# Recognition of YaaA by a nanobody

The S4 domain-containing protein YaaA posed a problem of mixed chemistry. The site in question combined a loop bearing acidic and aromatic side chains with a helix on which hydrocarbon groups lay among lysines and arginines. A single nanobody (VHH) surface had to accommodate both. All structures and binding effects described here were inferred by computation, not observed.

Target sequence: MEYKLFDEYITLQALLKELSIIHSGGAIKSFLANNVVLFNGEEEKRRGKKLRYGDVITIPSEELEITIVVPTQSEIEKYKKEVAERLRVSAIVKKMNKDNKKKQKKLQTKESNKTKRKPVRFPGI

Starting nanobody: QLQLVESGGGLVQAGGSLRLSCTASGSAYAMGWFRQGPGKEREFVAVINRSGSITWYVDSVKGRFTISRDNAKNTLYLQMNSLKSEDTAVYYCAAVYSQYSNEVYWGKGTRVTVSS

Backbone model:
Amino acid sequence: MEYKLFDEYITLQALLKELSIIHSGGAIKSFLANNVVLFNGEEEKRRGKKLRYGDVITIPSEELEITIVVPTQSEIEKYKKEVAERLRVSAIVKKMNKDNKKKQKKLQTKESNKTKRKPVRFPGI
Amino acid sequence: QLQLVESGGGLVQAGGSLRLSCTASGSAYAMGWFRQGPGKEREFVAVINRSGSITWYVDSVKGRFTISRDNAKNTLYLQMNSLKSEDTAVYYCAAVYSQYSNEVYWGKGTRVTVSS
Repeated sequence: MEYKLFDEYITLQALLKELSIIHSGGAIKSFLANNVVLFNGEEEKRRGKKLRYGDVITIPSEELEITIVVPTQSEIEKYKKEVAERLRVSAIVKKMNKDNKKKQKKLQTKESNKTKRKPVRFPGI
Repeated sequence: QLQLVESGGGLVQAGGSLRLSCTASGSAYAMGWFRQGPGKEREFVAVINRSGSITWYVDSVKGRFTISRDNAKNTLYLQMNSLKSEDTAVYYCAAVYSQYSNEVYWGKGTRVTVSS
């Protein structure tokens, strides 16, 4: 598979985490102890190993070969738009959750006041 | 959980300069600045990738604002020059944890007021 690197480098730990081969940074030491990882054909055990364009990571136990590739200019522009859109959507979702919380709070206040007044107006026993 | 703390906001005269900082509790894939002016929606200002080799800005700040980061300090900066009254806003730091994650972390914001 190809990994398009939108940076100067990515560390081995960050690559494995980003591809969901490990679920956390803390899992990297155990993974490297129990699995062979090849950097350009040679075993690599350093979680901080910097990977750059043209580098190849092979993980035989996962049947994976990952080539670090240069993105095209079109892919860089798409990347810029996707990052900006992700951040923009996150800001909208945060605002929507705040507005919904205010609406629910206002509705609960109306229901509570309505309940208090109605029981008082029609006293039971 | 990535925590972000902004600082450096304040009152500044039009034409002046201000430098915002955002300290993160850990490393982030991409970081950026957003702002929310009075009565406006939160808008994109600038974003920077991990190394700083890719940056992009909203057109209204190009040539006046510079985004940068110091990964040894987990700190993001926004150098704001030639400030205008329309730059008055609460400025928010944002961080994206990975290329494929939809998780975004936000700071509480720092207020910038540009007086004429």

Each variant was made from, and compared with, the best design so far, called the reference. Numbering runs sequentially along each chain rather than by an antibody scheme. Target residues are identified as such, and all others belong to the binder.

## The third binding loop and the face against the helix

The first variant was p.Ala94Arg + p.Tyr97Phe. Ala94, at the base of the third binding loop, had grazed target Leu87, while Tyr97 had no persistent partner. The pair left a far weaker predicted binder, for which no reliable placement emerged. A long, charged arginine may have fitted poorly beside the leucine, although the two swaps were not separated.

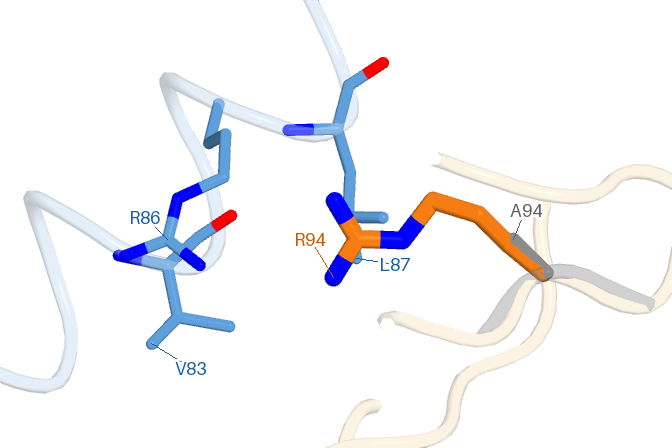
The p.Ala94Arg swap on the earlier pose, with the old side chain gray, the new one orange, and target Val83, Arg86 and Leu87 blue. Only one of the repeated predictions is pictured each time, with dashes for its possible hydrogen bonds; the text goes by what most predictions agree on, which may be fewer bonds.

In p.Trp56Tyr, the outgoing indole had rested on target Tyr79, Lys80 and Val83 and hydrogen-bonded to that lysine's backbone. Binding was expected to be on par with the reference's. Tyrosine settled against target Lys80, Lys81 and Ala84, while Ile54 gained target Ile76 and Ser51 stopped packing against target Glu8. The new packing apparently offset what was lost.

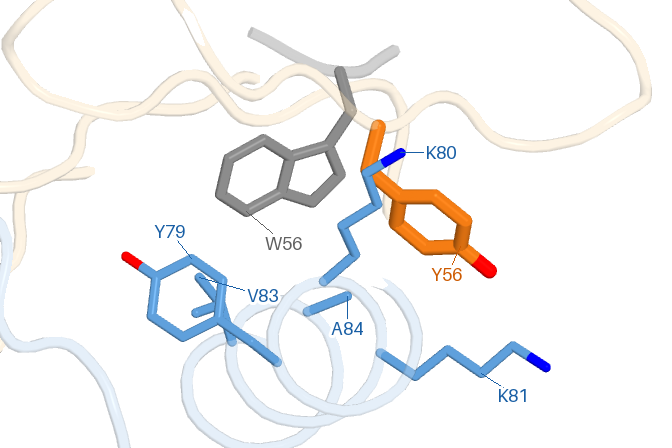
The p.Trp56Tyr swap beside target Tyr79, Lys80, Lys81, Val83 and Ala84.

The swap p.Tyr100Lys replaced a third-loop ring that had lain against target Tyr3 and Glu18. It was classed as affinity-preserving in the prediction. Lysine only brushed target Ser20, suggesting that the ring's contacts had brought little net benefit. The starting design remained the reference.

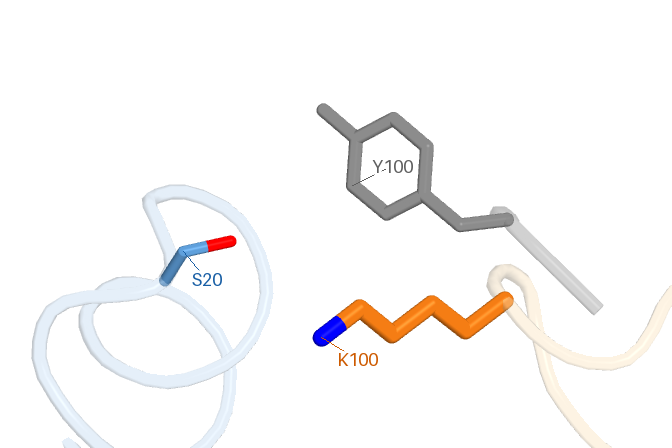
The p.Tyr100Lys swap near target Ser20, with the old binder laid onto the new pose.

## Around the target's acidic residues

In the first binding loop, p.Tyr29Asp removed a ring that had leaned on target Tyr79. This variant was predicted to bind more tightly and became the reference. Asp29 sat near the like charge of target Asp7, and Arg50 gained packing against that same residue, while Trp56 lost several helix contacts in this model. These changes did not readily explain the gain.

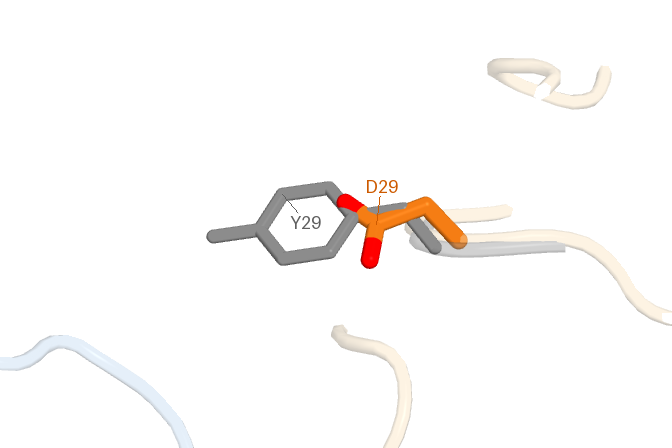
The p.Tyr29Asp swap, with the old binder laid onto the new pose and no target residue close enough to draw.

With Asp29 in place, Tyr100 only skimmed target Lys17, and p.Tyr100Gln exchanged it for an amide. Computed binding held about steady. Glutamine found no lasting partner, the binder shifted, and Arg50 lost its backbone hydrogen bond to target Asp7. Again the ring seemed dispensable, but a flexible polar replacement offered no advantage.

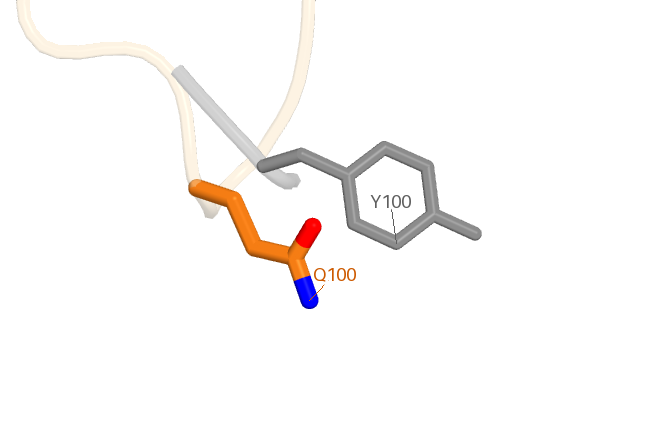
The p.Tyr100Gln swap, with the old binder superposed on the new pose and no target residue in drawing range.

Next came p.Tyr100Leu, at the same lightly engaged tyrosine. The result was modelled as a tighter binder, and Leu100 joined Asp29 in the reference. Leucine packed against target Glu18 and hydrogen-bonded to it through its own backbone. Nearby, Tyr97 gained a hydrogen bond to target Lys17, Ser98 gained one to target Glu18, and Gln99 came to rest on target Tyr3. A compact aliphatic group probably helped seat the whole loop in a way that lysine and glutamine had not.

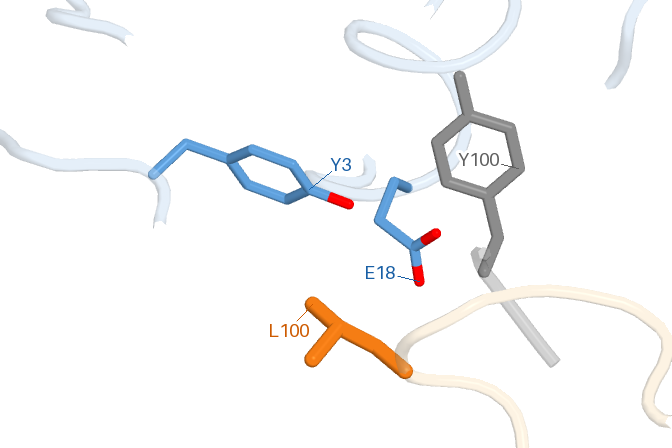
The p.Tyr100Leu swap beside target Tyr3 and Glu18, with the old binder laid onto the new pose.

## The second binding loop and neighbouring strands

The pair p.Thr55Ile + p.Trp56Tyr altered adjacent residues. Thr55 had scarcely reached target Lys80, whereas Trp56 again held its original contacts with target Tyr79, Lys80 and Val83. The swaps left the nanobody a far weaker binder in the prediction. Ile55 remained marginal and Tyr56 packed as in the single swap, but Arg50 lost its packing and salt bridge with target Asp7 and its hydrogen bond to the backbone of target Tyr9. Since tyrosine alone had been tolerated in the starting design, suspicion fell on isoleucine, the combination or the changed background.

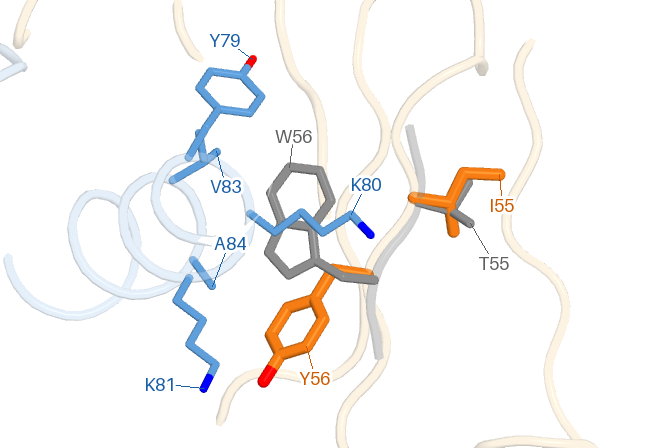
The p.Thr55Ile + p.Trp56Tyr swaps beside target Tyr79, Lys80, Lys81, Val83 and Ala84.

In p.Ile54Tyr + p.Ala94Glu, both outgoing residues had supplied nonpolar packing, Ile54 against target Lys80 and Ala94, by now, against target Leu87. Expected binding fell far below the reference's, and no dependable complex was obtained. Either a bulky ring at position 54 or a carboxylate against the leucine could have been responsible.

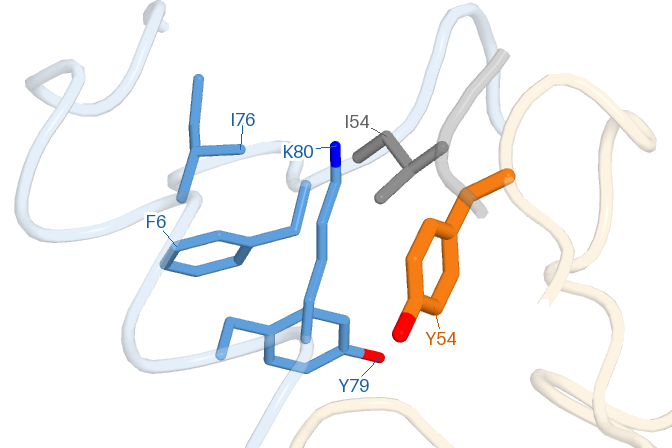
The p.Ile54Tyr swap among target Phe6, Ile76, Tyr79 and Lys80.

The swap p.Ala95Phe enlarged a residue that had only grazed target Leu87. It was rated as preserving predicted affinity and was not carried forward. Phenylalanine made no stable contact, but the binder moved. Phe34 traded target Leu87 and Arg88 for target Ala91, Phe44 took up the leucine, Glu41 formed a salt bridge with target Lys95, and Asp29 drew away from target Asp7. Gains and losses seemingly balanced.

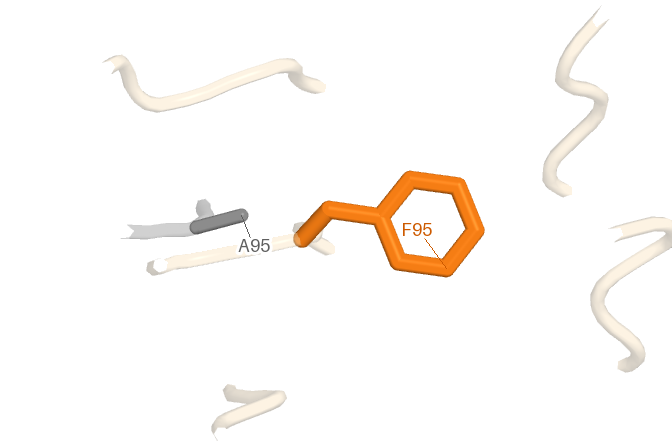
The p.Ala95Phe swap, with no target residue near enough to show.

In the second loop, p.Ser53Ile replaced a serine at the fringe of target Asp7 and Glu8. The variant was computed to bind far less tightly than the reference. Isoleucine packed against target Glu8, while Gln99 lost its packing on target Tyr3 and its hydrogen bond to the backbone of target Phe6. Branched hydrocarbon beside the acidic loop may have disturbed more valuable contacts than the one it added.

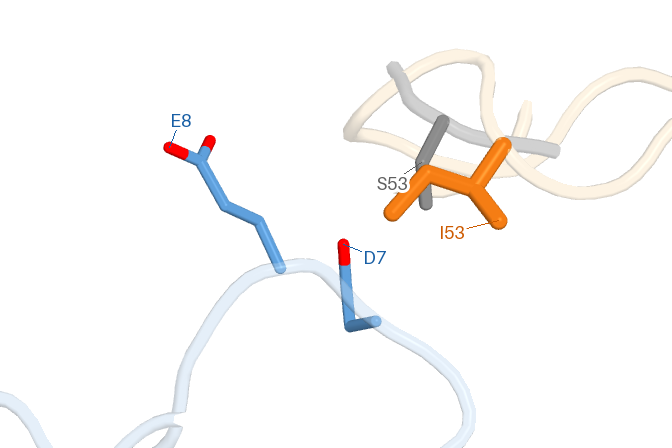
The p.Ser53Ile swap beside target Asp7 and Glu8.

## The hydrogen-bond network and the adjoining framework

The variant p.Ala95Trp + p.Ser98Arg enlarged two small residues. Ala95 had lain at the edge of target Leu87, and Ser98 had hydrogen-bonded to target Glu18 and, through its backbone, to target Arg86. Predicted binding deteriorated sharply, with no credible placement on the target. Crowding of the loop, or repulsion between the new arginine and the target's basic residues, was plausible, but neither swap was tested alone.

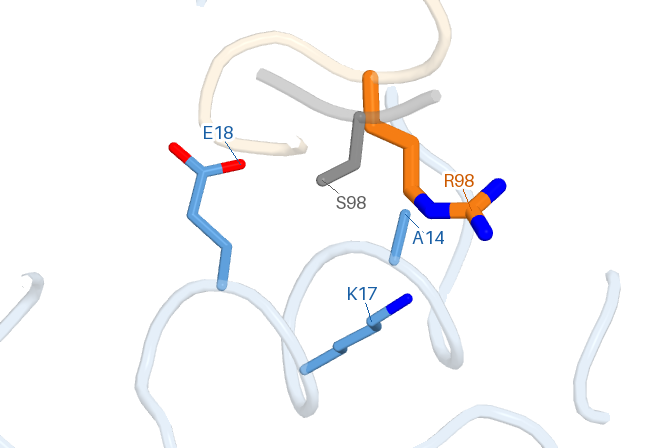
The p.Ser98Arg swap near target Ala14, Lys17 and Glu18.

Under evaluation next was p.Trp56Lys + p.Ser101Leu, which removed the indole from target Tyr79, Lys80 and Val83 and replaced a serine whose backbone bonded to target Arg86. The modelled result was a far looser binder. It adopted a different pose, with Lys56 near the like charge of target Lys95 and Leu101 unengaged. Losing aromatic packing on a lysine-bearing helix was a likely contributor, though the share of each swap remained unknown.

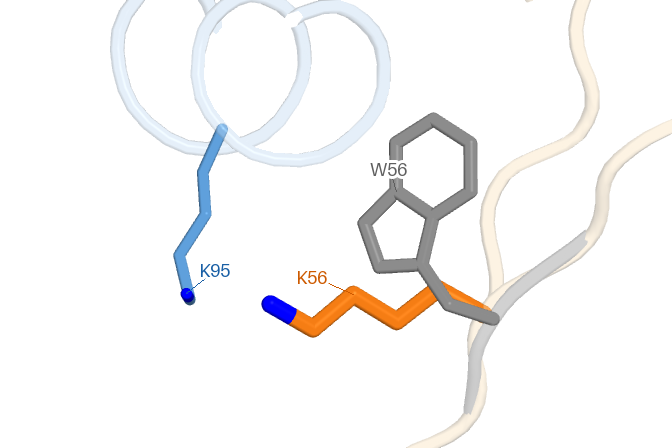
The p.Trp56Lys swap near target Lys95, with the old binder laid onto the new pose.

The swap p.Leu100His replaced the leucine that had packed against and backbone-bonded to target Glu18. It left a weaker predicted binder. Histidine lay against target Lys17 and Glu18 and hydrogen-bonded to the latter, yet the three contacts that Tyr97, Ser98 and Gln99 had gained with leucine disappeared. This supported the idea that position 100 mattered through the seating of its neighbours.

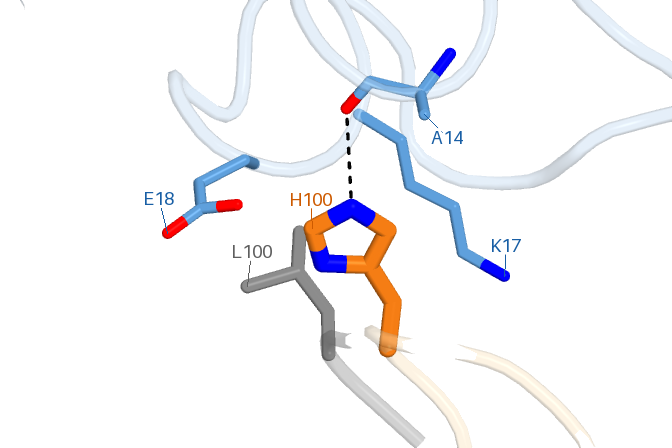
The p.Leu100His swap beside target Ala14, Lys17 and Glu18, with the old binder superposed on the new pose.

In p.Arg50Met + p.Ala94Lys, the arginine had held target Asp7 by packing, a salt bridge and a backbone hydrogen bond, and had also bonded to the backbone of target Tyr9. Ala94 had rested on target Leu87. Binding was expected to be weaker than the reference's. The nanobody docked differently, with Met50 unengaged and Lys94 lying against target Met96 and pairing with target Asp99. The new salt bridge apparently did not make up for the arrangement lost.

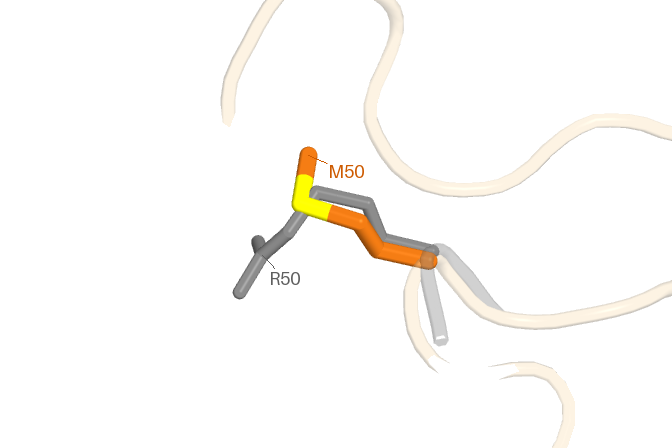
The p.Arg50Met swap, with the old binder laid onto the new pose and no target residue close enough to draw.

The pair p.Tyr97Ala + p.Ser98Gly trimmed two side chains. Tyr97 had packed against and hydrogen-bonded to target Lys17, and Ser98 had bonded to target Glu18 and Arg86. The variant was classed as enhancing predicted affinity, and both swaps entered the reference. Ala97 had no regular partner, while Gly98 kept the backbone bond to target Arg86. Lost contacts could not explain an improvement; perhaps smaller residues let the loop settle with less strain, though neither swap could be credited alone.

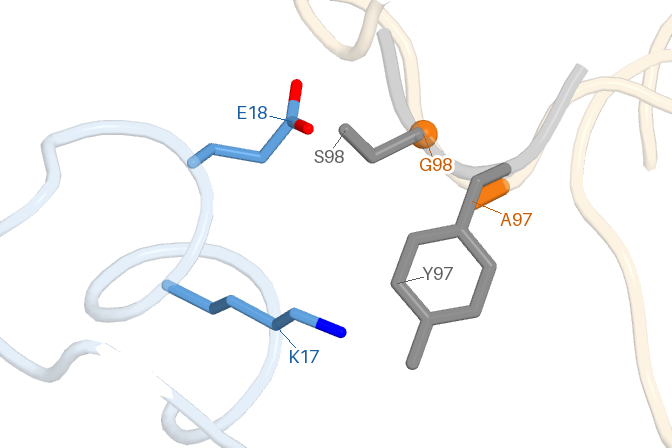
The p.Tyr97Ala + p.Ser98Gly swaps beside target Lys17 and Glu18.

The combination p.Trp56Tyr + p.Ala95Trp changed the indole on target Tyr79, Lys80 and Val83 and the alanine bordering target Leu87. It was predicted to bind less tightly than the reference. Tyr56 again met target Lys80, Lys81 and Ala84, and Trp95 found no steady partner. Val47 gained target Val83 and Ile54 gained target Tyr79, but Val104 lost target Arg86. Tryptophan may have displaced the third loop, although phenylalanine had been tolerated at position 95 and the cause was not isolated.

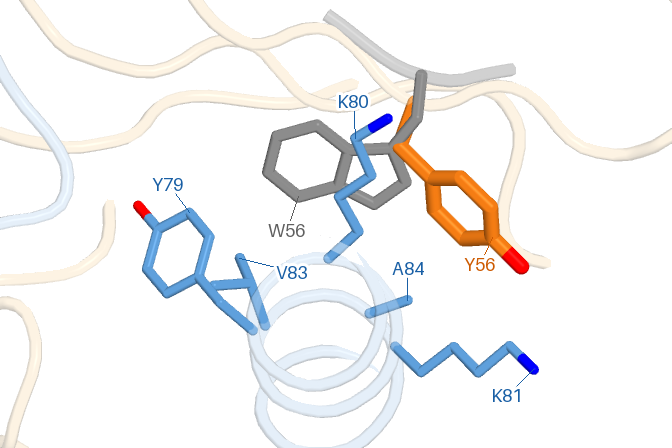
The p.Trp56Tyr swap with target Tyr79, Lys80, Lys81, Val83 and Ala84.

In the framework, p.Val47Asp replaced a valine in glancing contact with target Val83 and Leu87. Computed binding deteriorated greatly. Aspartate only brushed target Lys80, Val83, Ala84 and Leu87. Although Trp106 gained packing on target Ser90, Arg50 lost a hydrogen bond to target Tyr9, Ile54 left target Phe6, and Trp56 left target Tyr79. The likely cost was stripping water from a carboxylate in largely nonpolar surroundings without a compensating salt bridge.

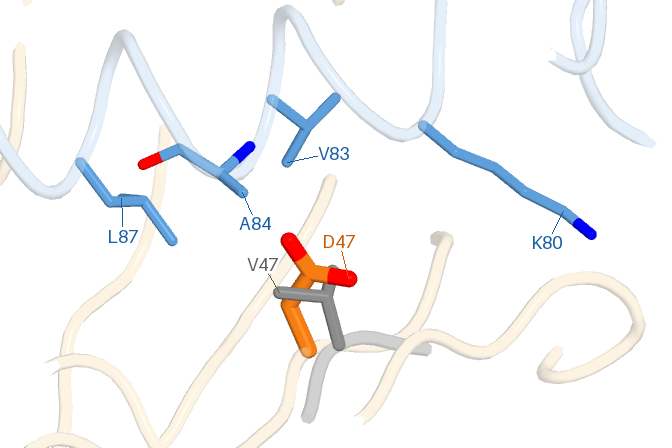
The p.Val47Asp swap facing target Lys80, Val83, Ala84 and Leu87.

## The interface as a whole

The best design was p.Tyr29Asp + p.Tyr97Ala + p.Ser98Gly + p.Tyr100Leu. Its predicted binding was far better than the starting nanobody's, and its interface was modelled with confidence.

Final sequence: QLQLVESGGGLVQAGGSLRLSCTASGSADAMGWFRQGPGKEREFVAVINRSGSITWYVDSVKGRFTISRDNAKNTLYLQMNSLKSEDTAVYYCAAVAGQLSNEVYWGKGTRVTVSS

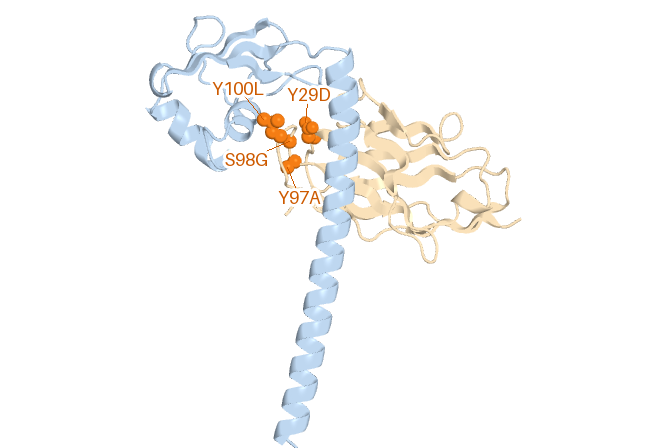
The final complex, with the target pale blue, the binder pale orange and side chains differing from the start as orange spheres.

At the target's acidic loop, the predictions favored a polar partner: Asn49 bonding to the backbone of target Phe6, Arg50 and Ser51 holding target Asp7, and a small serine at position 53. Aspartate was preferred to tyrosine at position 29, for unclear reasons. Along the helix, they favored an aromatic residue at position 56 beside Ile54, with nonpolar Phe34, Ala94, Val96, Val104 and Trp106 surrounding target Leu87.

In the third loop, they favored small residues at positions 97 and 98 together and leucine at 100. In that arrangement Gln99 engaged target Tyr3, Lys4 and Phe6, while the loop's backbone bonded to target Glu18 and Arg86. The predictions argued against a carboxylate at position 47, a branched hydrophobe at 53 and histidine in place of Leu100. Less certainly, because the evidence came from paired swaps, they also disfavored charge at 56 or 94, isoleucine at 55, tryptophan at 95, added bulk at 54 or 98, and removal of Arg50.